# Nanobody design against acylphosphatase

The target was acylphosphatase from Rhodococcus jostii.

Target sequence: MERMTAWVHGFVQGVGFRWWTRARALELGLVGYAANQKDGRVLVIAEGPRDKLETLLTLLRSGDTPGAVDLVVEQWDSARGDLTGFVER

Starting nanobody, numbered sequentially: QVQLQESGGGLVQAGGSLRLSCAASGFSVSTYLMGWYRQAPGKEREFVAAINRRGSTKYADSVKGRFTISRDNAKNTVYLQMNSLKPEDTAVYYCAAKESGWGYSPTYWGQGTQVTVSS

In silico complex, binder last:
């Protein structure tokens, strides 16, 4: 069980991106959240099996998201285990 | 100072075409994520199209196949070619710009240009 921290840059706020990310994460069995940042980015925190997290990362980069993703920067850690469900924040 | 000025809006009959322009100053359009949003009365601003530094484009589903975003780096201008216009395309169209890269990246907006599509 790992933790992905992904910073999503682009036209990604106010376009349904967090809702879409939540839907994809739930389909993958991941827990975490997607949160608008004051600087215009969306922060995606997800925990689960590494292969499912890599699938989510691929989807974020797929060009099939709402809005327009320019760049995704990810960081990997061990899961903290303090999250339940997947929510928009 | 980042400034964006839209032009090219107007009244057009359904099925018609318009080309919007967004003239930029204070930065190069070749190094920014550039895009178009629109806002109809009583509705939230919605994403329409974007073009990134590499020239890759993205469209909202509602306009895909009818609208084309492009840019002219020499004129520092971004365009939105709108074909097969429908009454539901009626809105104020806003140019948007966002510096690509790490860290803080606010969205800059133009003043908007009105597009009205009559049936």

All structures were computed models, and all binding outcomes were predicted from them rather than measured.

## Candidate 1

The binder's CDR3 mutations were tryptophan 102 to aspartate, serine 105 to alanine and proline 106 to lysine. Trp102 had rested on target Val73, Ser105 had shared a backbone hydrogen bond with target Asp39, and Pro106 had no stable partner.

With these in place, predicted engagement was worse than for the starting design, which remained the parent sequence. Asp102 and Ala105 only grazed the target, and binder Tyr104 left Asp39, suggesting a loosened loop.

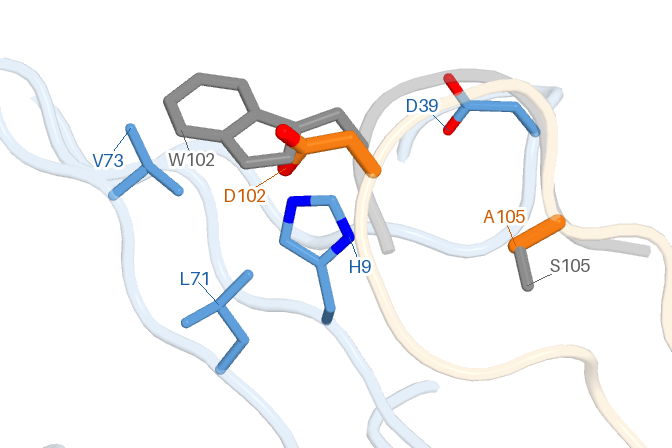
Tryptophan 102 to aspartate and serine 105 to alanine (old gray, new orange) near target His9, Asp39 and Val73 (blue). These views use one predicted model apiece and draw its polar contacts as dashes; only those that persist from model to model count as bonds in the text.

## Candidate 2

Binder arginine 54 went to glycine, glycine 101 to threonine and tryptophan 102 to aspartate. Arg54 had no lasting contact, Gly101's backbone had bonded to target His9, and Trp102 had covered target Val73.

This sequence was predicted to bind slightly more tightly and became the parent. Thr101 kept the backbone bond, Asp102 made only glancing contacts, and binder Tyr37 left target Val15. The contacts did not explain the gain.

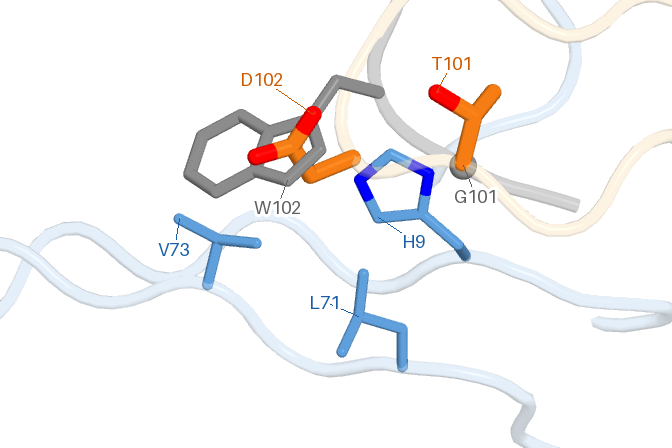
Tryptophan 102 to aspartate and glycine 101 to threonine near target His9, Leu71 and Val73.

## Candidate 3

The binder mutations were arginine 53 to threonine and aspartate 102 to tryptophan. Arg53 had no regular partner, while Asp102 had brushed target His9, Arg41, Leu71 and Val73.

Incorporating them left predicted affinity about the same, and neither was kept. Trp102 regained target Val73, so that hydrophobic contact seemed to be worth little.

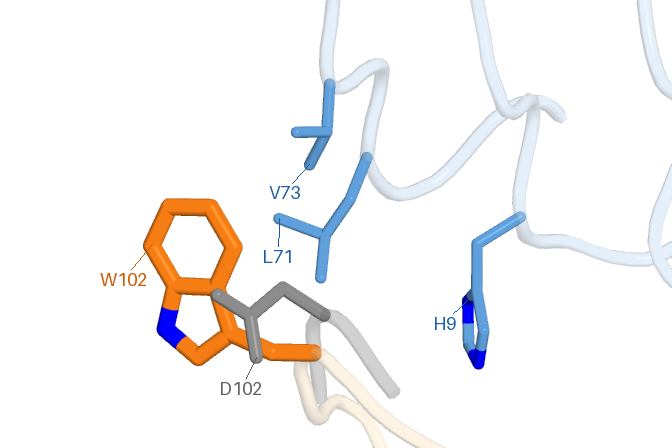
Aspartate 102 to tryptophan near target His9, Leu71 and Val73.

## Candidate 4

Binder tyrosine 32 went to arginine and lysine 98 to isoleucine. Only Lys98 had made steady contact, against target Gly10 and Phe11.

The modelled interaction roughly kept the parent's strength, and the parent stayed. Ile98 covered the same residues, suggesting that this contact needed hydrocarbon more than charge. Binder Arg53 gained a salt bridge to target Asp70, while binder Tyr104 left target Asp39.

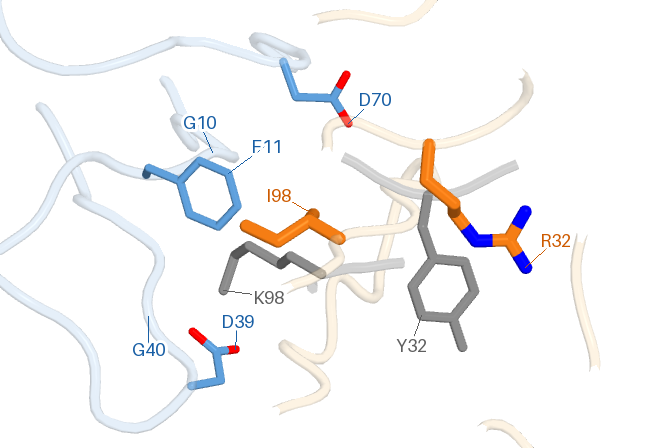
Lysine 98 to isoleucine and tyrosine 32 to arginine near target Gly10, Phe11 and Asp70.

## Candidate 5

Binder arginine 53 went to threonine and lysine 98 to leucine. Arg53 had been unengaged, and Lys98 had lain on target Gly10 and Phe11.

With both in place, the target was predicted to be engaged about as well as by the parent, which was retained. Leu98 held only Gly10, but binder Tyr37 regained target Val15, possibly compensating.

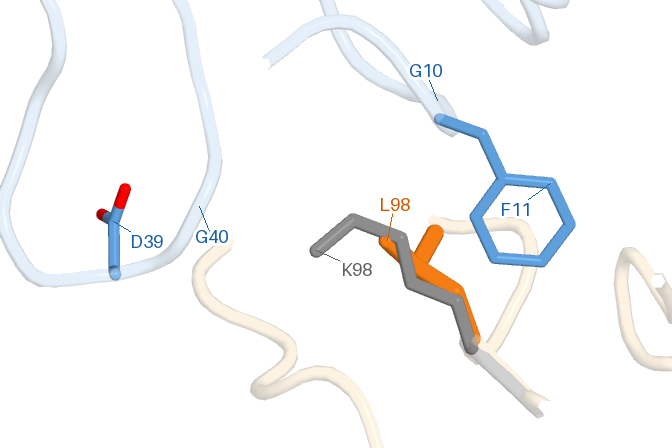
Lysine 98 to leucine near target Gly10 and Phe11.

## Candidate 6

The binder mutations were leucine 33 to valine, aspartate 102 to glutamine, glycine 103 to alanine and tyrosine 104 to arginine. Leu33 had contacted target Gly10, Phe11 and Asp70, and Tyr104 target Asp39. The others had skimmed target His9 and Arg41.

This sequence was predicted to bind far more loosely and was dropped. No reliable pose emerged. Shortening Leu33 may have uncovered Phe11, but that mutation was not tested alone.

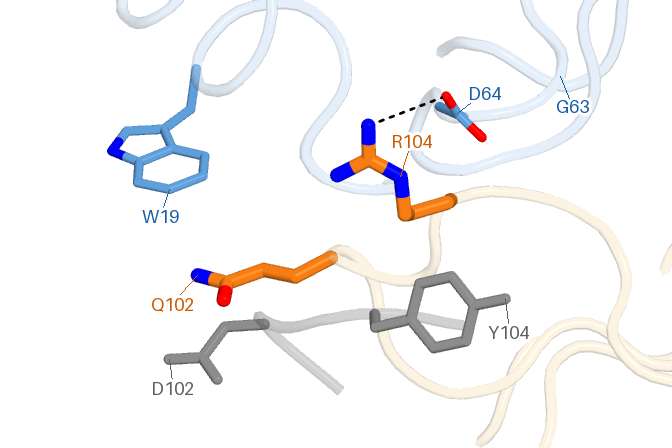
Tyrosine 104 to arginine and aspartate 102 to glutamine near target Trp19, Gly63 and Asp64, with the old binder overlaid on the new pose.

## Candidate 7

Binder leucine 33 went to tyrosine, asparagine 52 to lysine, serine 105 to asparagine and threonine 107 to tryptophan. Leu33 had sat against target Gly10, Phe11 and Asp70, and the others had grazed target Asp70, Asp39 and Phe11, respectively.

Incorporating these sharply reduced predicted affinity, and none was kept. The binder could not be placed with confidence, perhaps because the larger rings crowded Phe11.

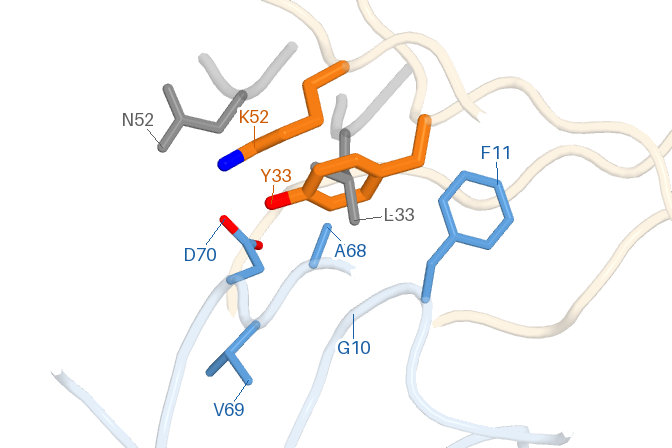
Leucine 33 to tyrosine and asparagine 52 to lysine near target Gly10, Phe11 and Asp70.

## Candidate 8

The binder mutations were lysine 58 to tryptophan and threonine 101 to leucine. Lys58, in CDR2, had hydrogen-bonded to the target backbone at Thr65 and Gly67 and touched Ala68. Thr101's backbone had bonded to target His9.

The modelled interaction gained strength, and this became the parent sequence. Trp58 lay across target Gly63, Ala68 and Val69, Leu101 kept the backbone bond, and binder Asn52 bonded to target Asp70. A broad ring plausibly suited these small residues, though credit belonged to the pair.

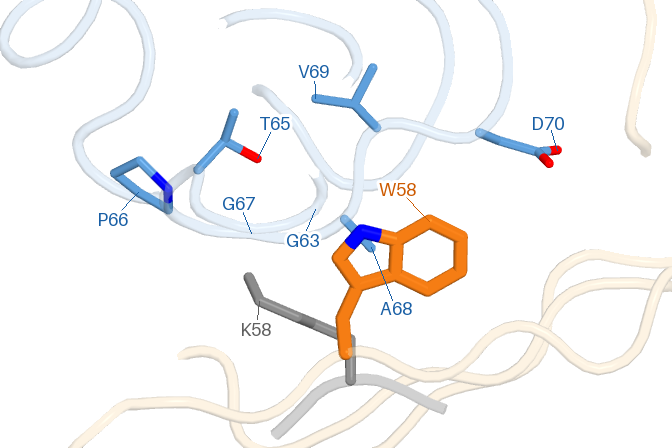
Lysine 58 to tryptophan near target Gly63, Ala68 and Val69.

## Candidate 9

Binder leucine 101 and aspartate 102 both went to asparagine. Each had hydrogen-bonded to target His9, and in this parent Asp102 had also formed a salt bridge with target Arg41.

With these in place, predicted engagement was worse, so the parent stayed. Both asparagines made only faint contact. Losing the bonds and the charge pairing probably contributed.

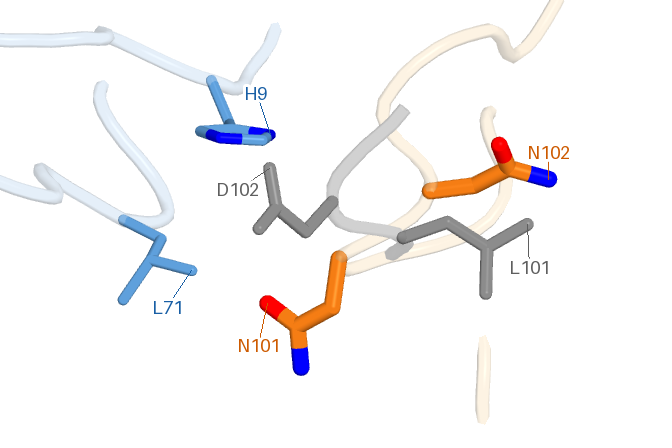
Aspartate 102 and leucine 101 to asparagine near target His9 and Leu71, with the old binder overlaid on the new pose.

## Candidate 10

Binder glycine 54 went to arginine, aspartate 102 to serine and glycine 103 to aspartate. Gly54 had no stable partner, Asp102 had held target His9 and Arg41, and Gly103 had brushed the same area.

Predicted binding was about as tight as before, and the parent was retained. Ser102 disengaged, but Asp103 took over the Arg41 salt bridge, suggesting that either position could supply the charge. Binder Lys64 also paired with target Asp64.

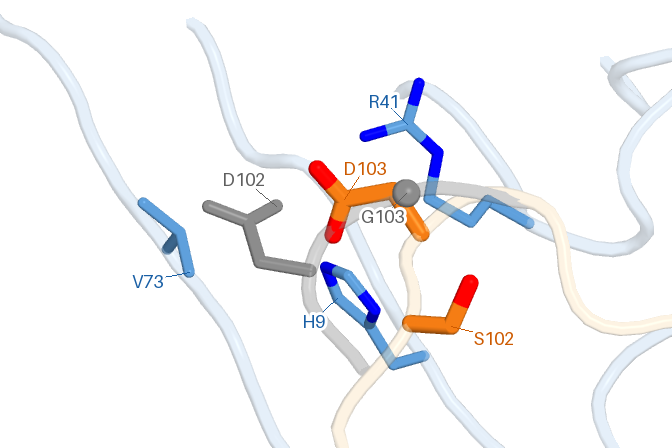
Glycine 103 to aspartate and aspartate 102 to serine near target His9 and Arg41.

## Candidate 11

The binder mutations were serine 28 to threonine, tryptophan 58 to lysine, lysine 98 to isoleucine and leucine 101 to threonine. Ser28 had been unengaged. Trp58 had covered target Gly63, Ala68 and Val69, Lys98 target Gly10 and Phe11, and Leu101 had bonded to target His9.

Incorporating them reduced predicted affinity, and they were discarded. Lys58 recovered its backbone bonds, but binder Asn52 lost target Asp70. That loss and the missing ring may have outweighed the restored bonds.

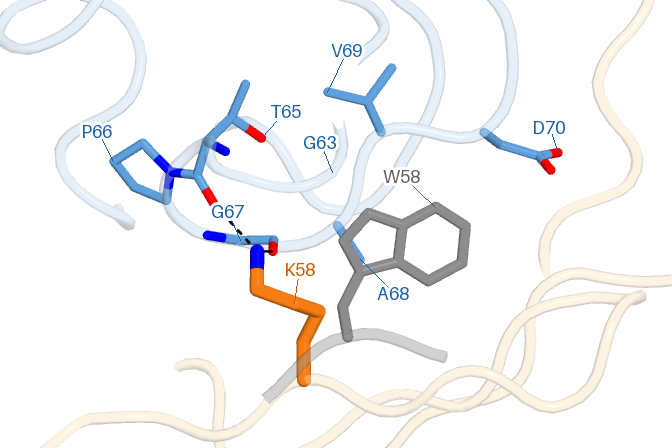
Tryptophan 58 to lysine near target Thr65, Gly67 and Ala68.

## Candidate 12

Binder lysine 98 and leucine 101 went to glutamine, aspartate 102 to tryptophan and tyrosine 104 to histidine. Together, these CDR3 residues had contacted target His9, Gly10, Phe11, Asp39 and Arg41.

The modelled interaction lost much of its strength, and the parent stayed. Gln98 bonded to the target's Gly10 backbone, and His104 to target Asp39 and Arg41. However, the Arg41 salt bridge vanished, and binder Leu33 and Ser100 left target Asp70. The new hydrogen bonds apparently could not compensate.

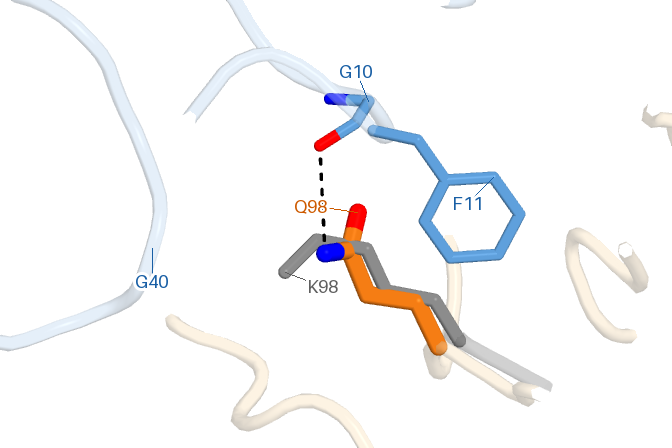
Lysine 98 to glutamine near target Gly10, Phe11 and Gly40.

## Candidate 13

Binder serine 28 went to threonine, tryptophan 58 to lysine and lysine 98 to isoleucine. Ser28 had no lasting contact, Trp58 had met target Gly63, Ala68 and Val69, and Lys98 target Gly10 and Phe11.

With these in place, predicted engagement was far worse, and none was kept. Lys58 bonded to the target backbone, while binder Asn52 and Tyr104 lost their partners. Only Leu101 distinguished this from candidate 11, so threonine seemed preferable there in this background.

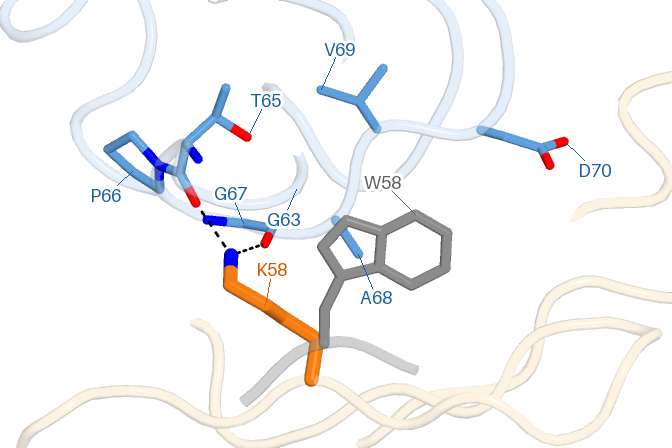
Tryptophan 58 to lysine near target Gly63, Thr65 and Gly67.

## Candidate 14

The binder mutations were methionine 34 to glutamate and leucine 101 to serine. Met34 had grazed target Phe11, and Leu101's backbone had bonded to target His9.

This sequence was predicted to bind more loosely and was dropped. Both contacts survived, though binder Leu33 left target Asp70. Position 34 usually faces a nanobody's core, where a charge might have disturbed CDR1.

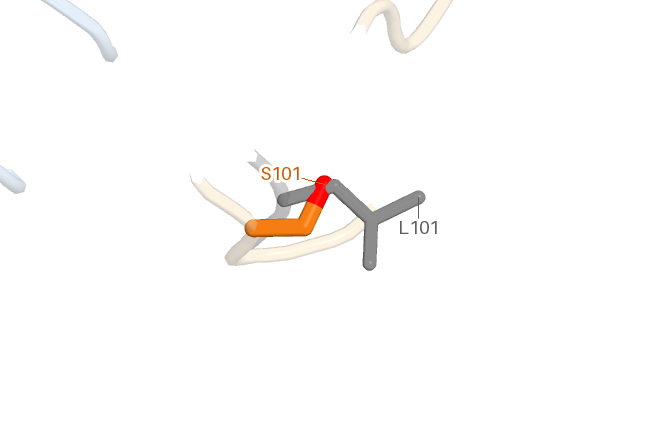
Leucine 101 to serine, with no target residue near enough to draw.

## Candidate 15

Binder tryptophan 58 went to lysine and lysine 98 to isoleucine. Trp58 had rested on target Gly63, Ala68 and Val69, and Lys98 on target Gly10 and Phe11.

Incorporating the pair greatly reduced predicted affinity, and the parent stayed. There was no dependable pose. Since Ile98 had been tolerated in candidate 4, removing the ring seemed the likelier cause.

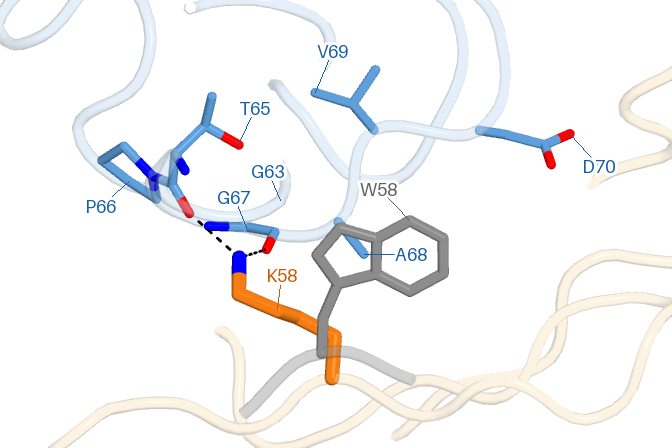
Tryptophan 58 to lysine with target Gly63, Ala68 and Val69.

## Candidate 16

The binder mutations were glycine 35 to phenylalanine, alanine 50 to methionine and lysine 98 to serine. All had bordered target Phe11, Gly35 only lightly.

The modelled interaction weakened greatly, and the candidate was discarded. Its pose was uncertain. Bulk at binder positions 35 and 50 probably filled the space that Phe11 needed, while serine offered less surface to enclose it.

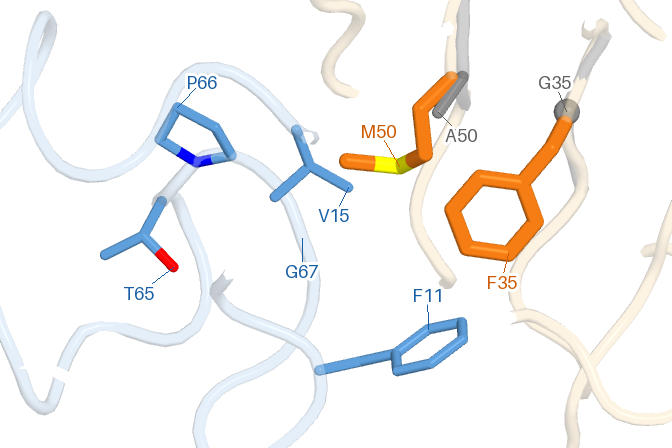
Alanine 50 to methionine and glycine 35 to phenylalanine near target Phe11 and Val15, with the old binder overlaid on the new pose.

## Candidate 17

Binder tryptophan 58 went to lysine, lysine 98 to leucine and leucine 101 to threonine. They had contacted the target around Ala68, Phe11 and His9, respectively.

With these in place, predicted engagement was worse, so the parent stayed. Lys58 bonded to the target backbone, Leu98 covered target Gly10 and Phe11, and binder Asn52 lost target Asp70. Undoing candidate 8's mutations likely explained the decline.

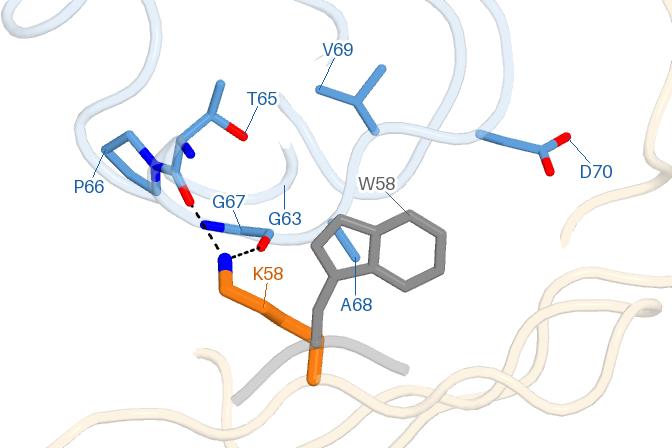
Tryptophan 58 to lysine near target Thr65, Gly67 and Ala68.

## Candidate 18

The binder mutations were tryptophan 58 to lysine, lysine 98 to arginine, aspartate 102 to tryptophan and proline 106 to aspartate. The first three had contacted the target around Ala68, Phe11 and Arg41, respectively, while Pro106 had been unengaged.

This sequence was predicted to bind more loosely and was not kept. Arg98 added bonds to the target backbone at Gly10 and Asp39, and Trp102 met target Leu71. These seemingly failed to offset losing the Trp58 ring and the Arg41 salt bridge.

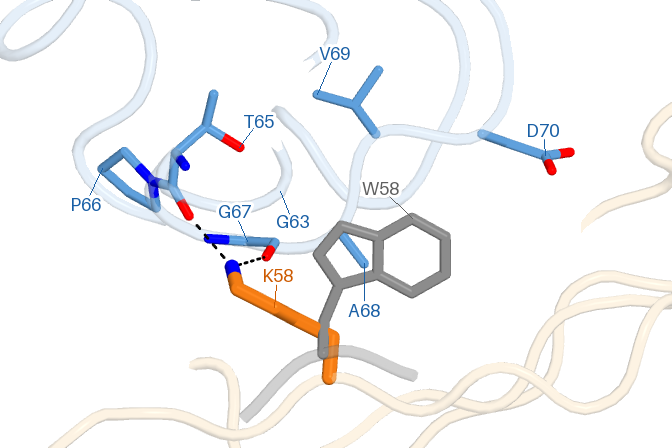
Tryptophan 58 to lysine near target Thr65, Gly67 and Val69.

## Candidate 19

Binder arginine 53 went to threonine, tryptophan 58 to lysine, lysine 98 to isoleucine and proline 106 to lysine. Trp58 had covered target Gly63, Ala68 and Val69, and Lys98 target Gly10 and Phe11. The others had no stable partners.

Incorporating these boosted predicted affinity, and all were kept. Lys58 bonded to the target backbone at Gly63, Thr65 and Gly67, Ile98 retained Gly10 and Phe11, and binder Ser100 settled against target His9. Only Thr53 and Lys106 separated this from candidate 15, so one or both made the difference. Their contacts did not explain how: Thr53 had no steady partner, and Lys106 merely brushed target Asp39.

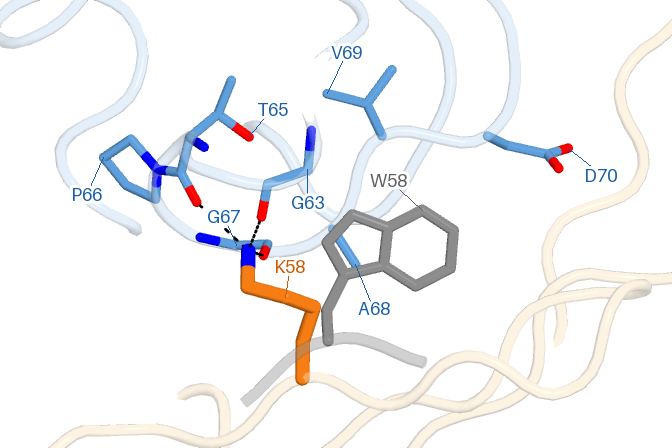
Tryptophan 58 to lysine near target Gly63, Thr65 and Gly67.

## Final design and target preferences

Candidate 19 was the best overall, with a confidently modelled interface and far better predicted binding than the start. It carried Thr53, Gly54, Ile98, Leu101, Asp102 and Lys106.

Final sequence: QVQLQESGGGLVQAGGSLRLSCAASGFSVSTYLMGWYRQAPGKEREFVAAINTGGSTKYADSVKGRFTISRDNAKNTVYLQMNSLKPEDTAVYYCAAIESLDGYSKTYWGQGTQVTVSS

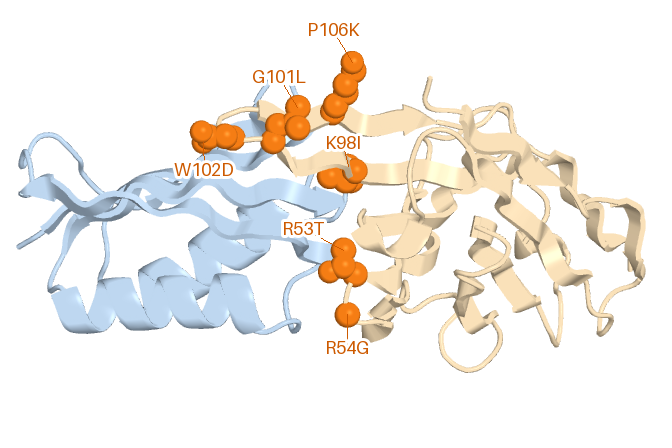
The final complex, with the target pale blue, the binder pale orange and side chains differing from the start as orange spheres.

The predictions favored a hydrophobic pocket around target Phe11, built from binder Leu33, Tyr37, Phe47, Ala50, Ala96 and residue 98, where lysine, leucine or isoleucine could serve. Binder Ser100 supplied a hydrogen bond to target Asp70.

At binder position 58, they favored either tryptophan lying against target Gly63, Ala68 and Val69 or lysine bonding to the nearby backbone, though lysine outperformed the tryptophan parent only alongside Thr53 and Lys106. Aspartate at binder position 102 or 103 could pair with target Arg41, but that bridge was not among the final design's main contacts.

The predictions disfavored combinations that replaced binder Leu33, enlarged Gly35 and Ala50, or put a charge at position 34. Extra hydrogen bonds did not help predicted binding when established contacts were lost alongside them.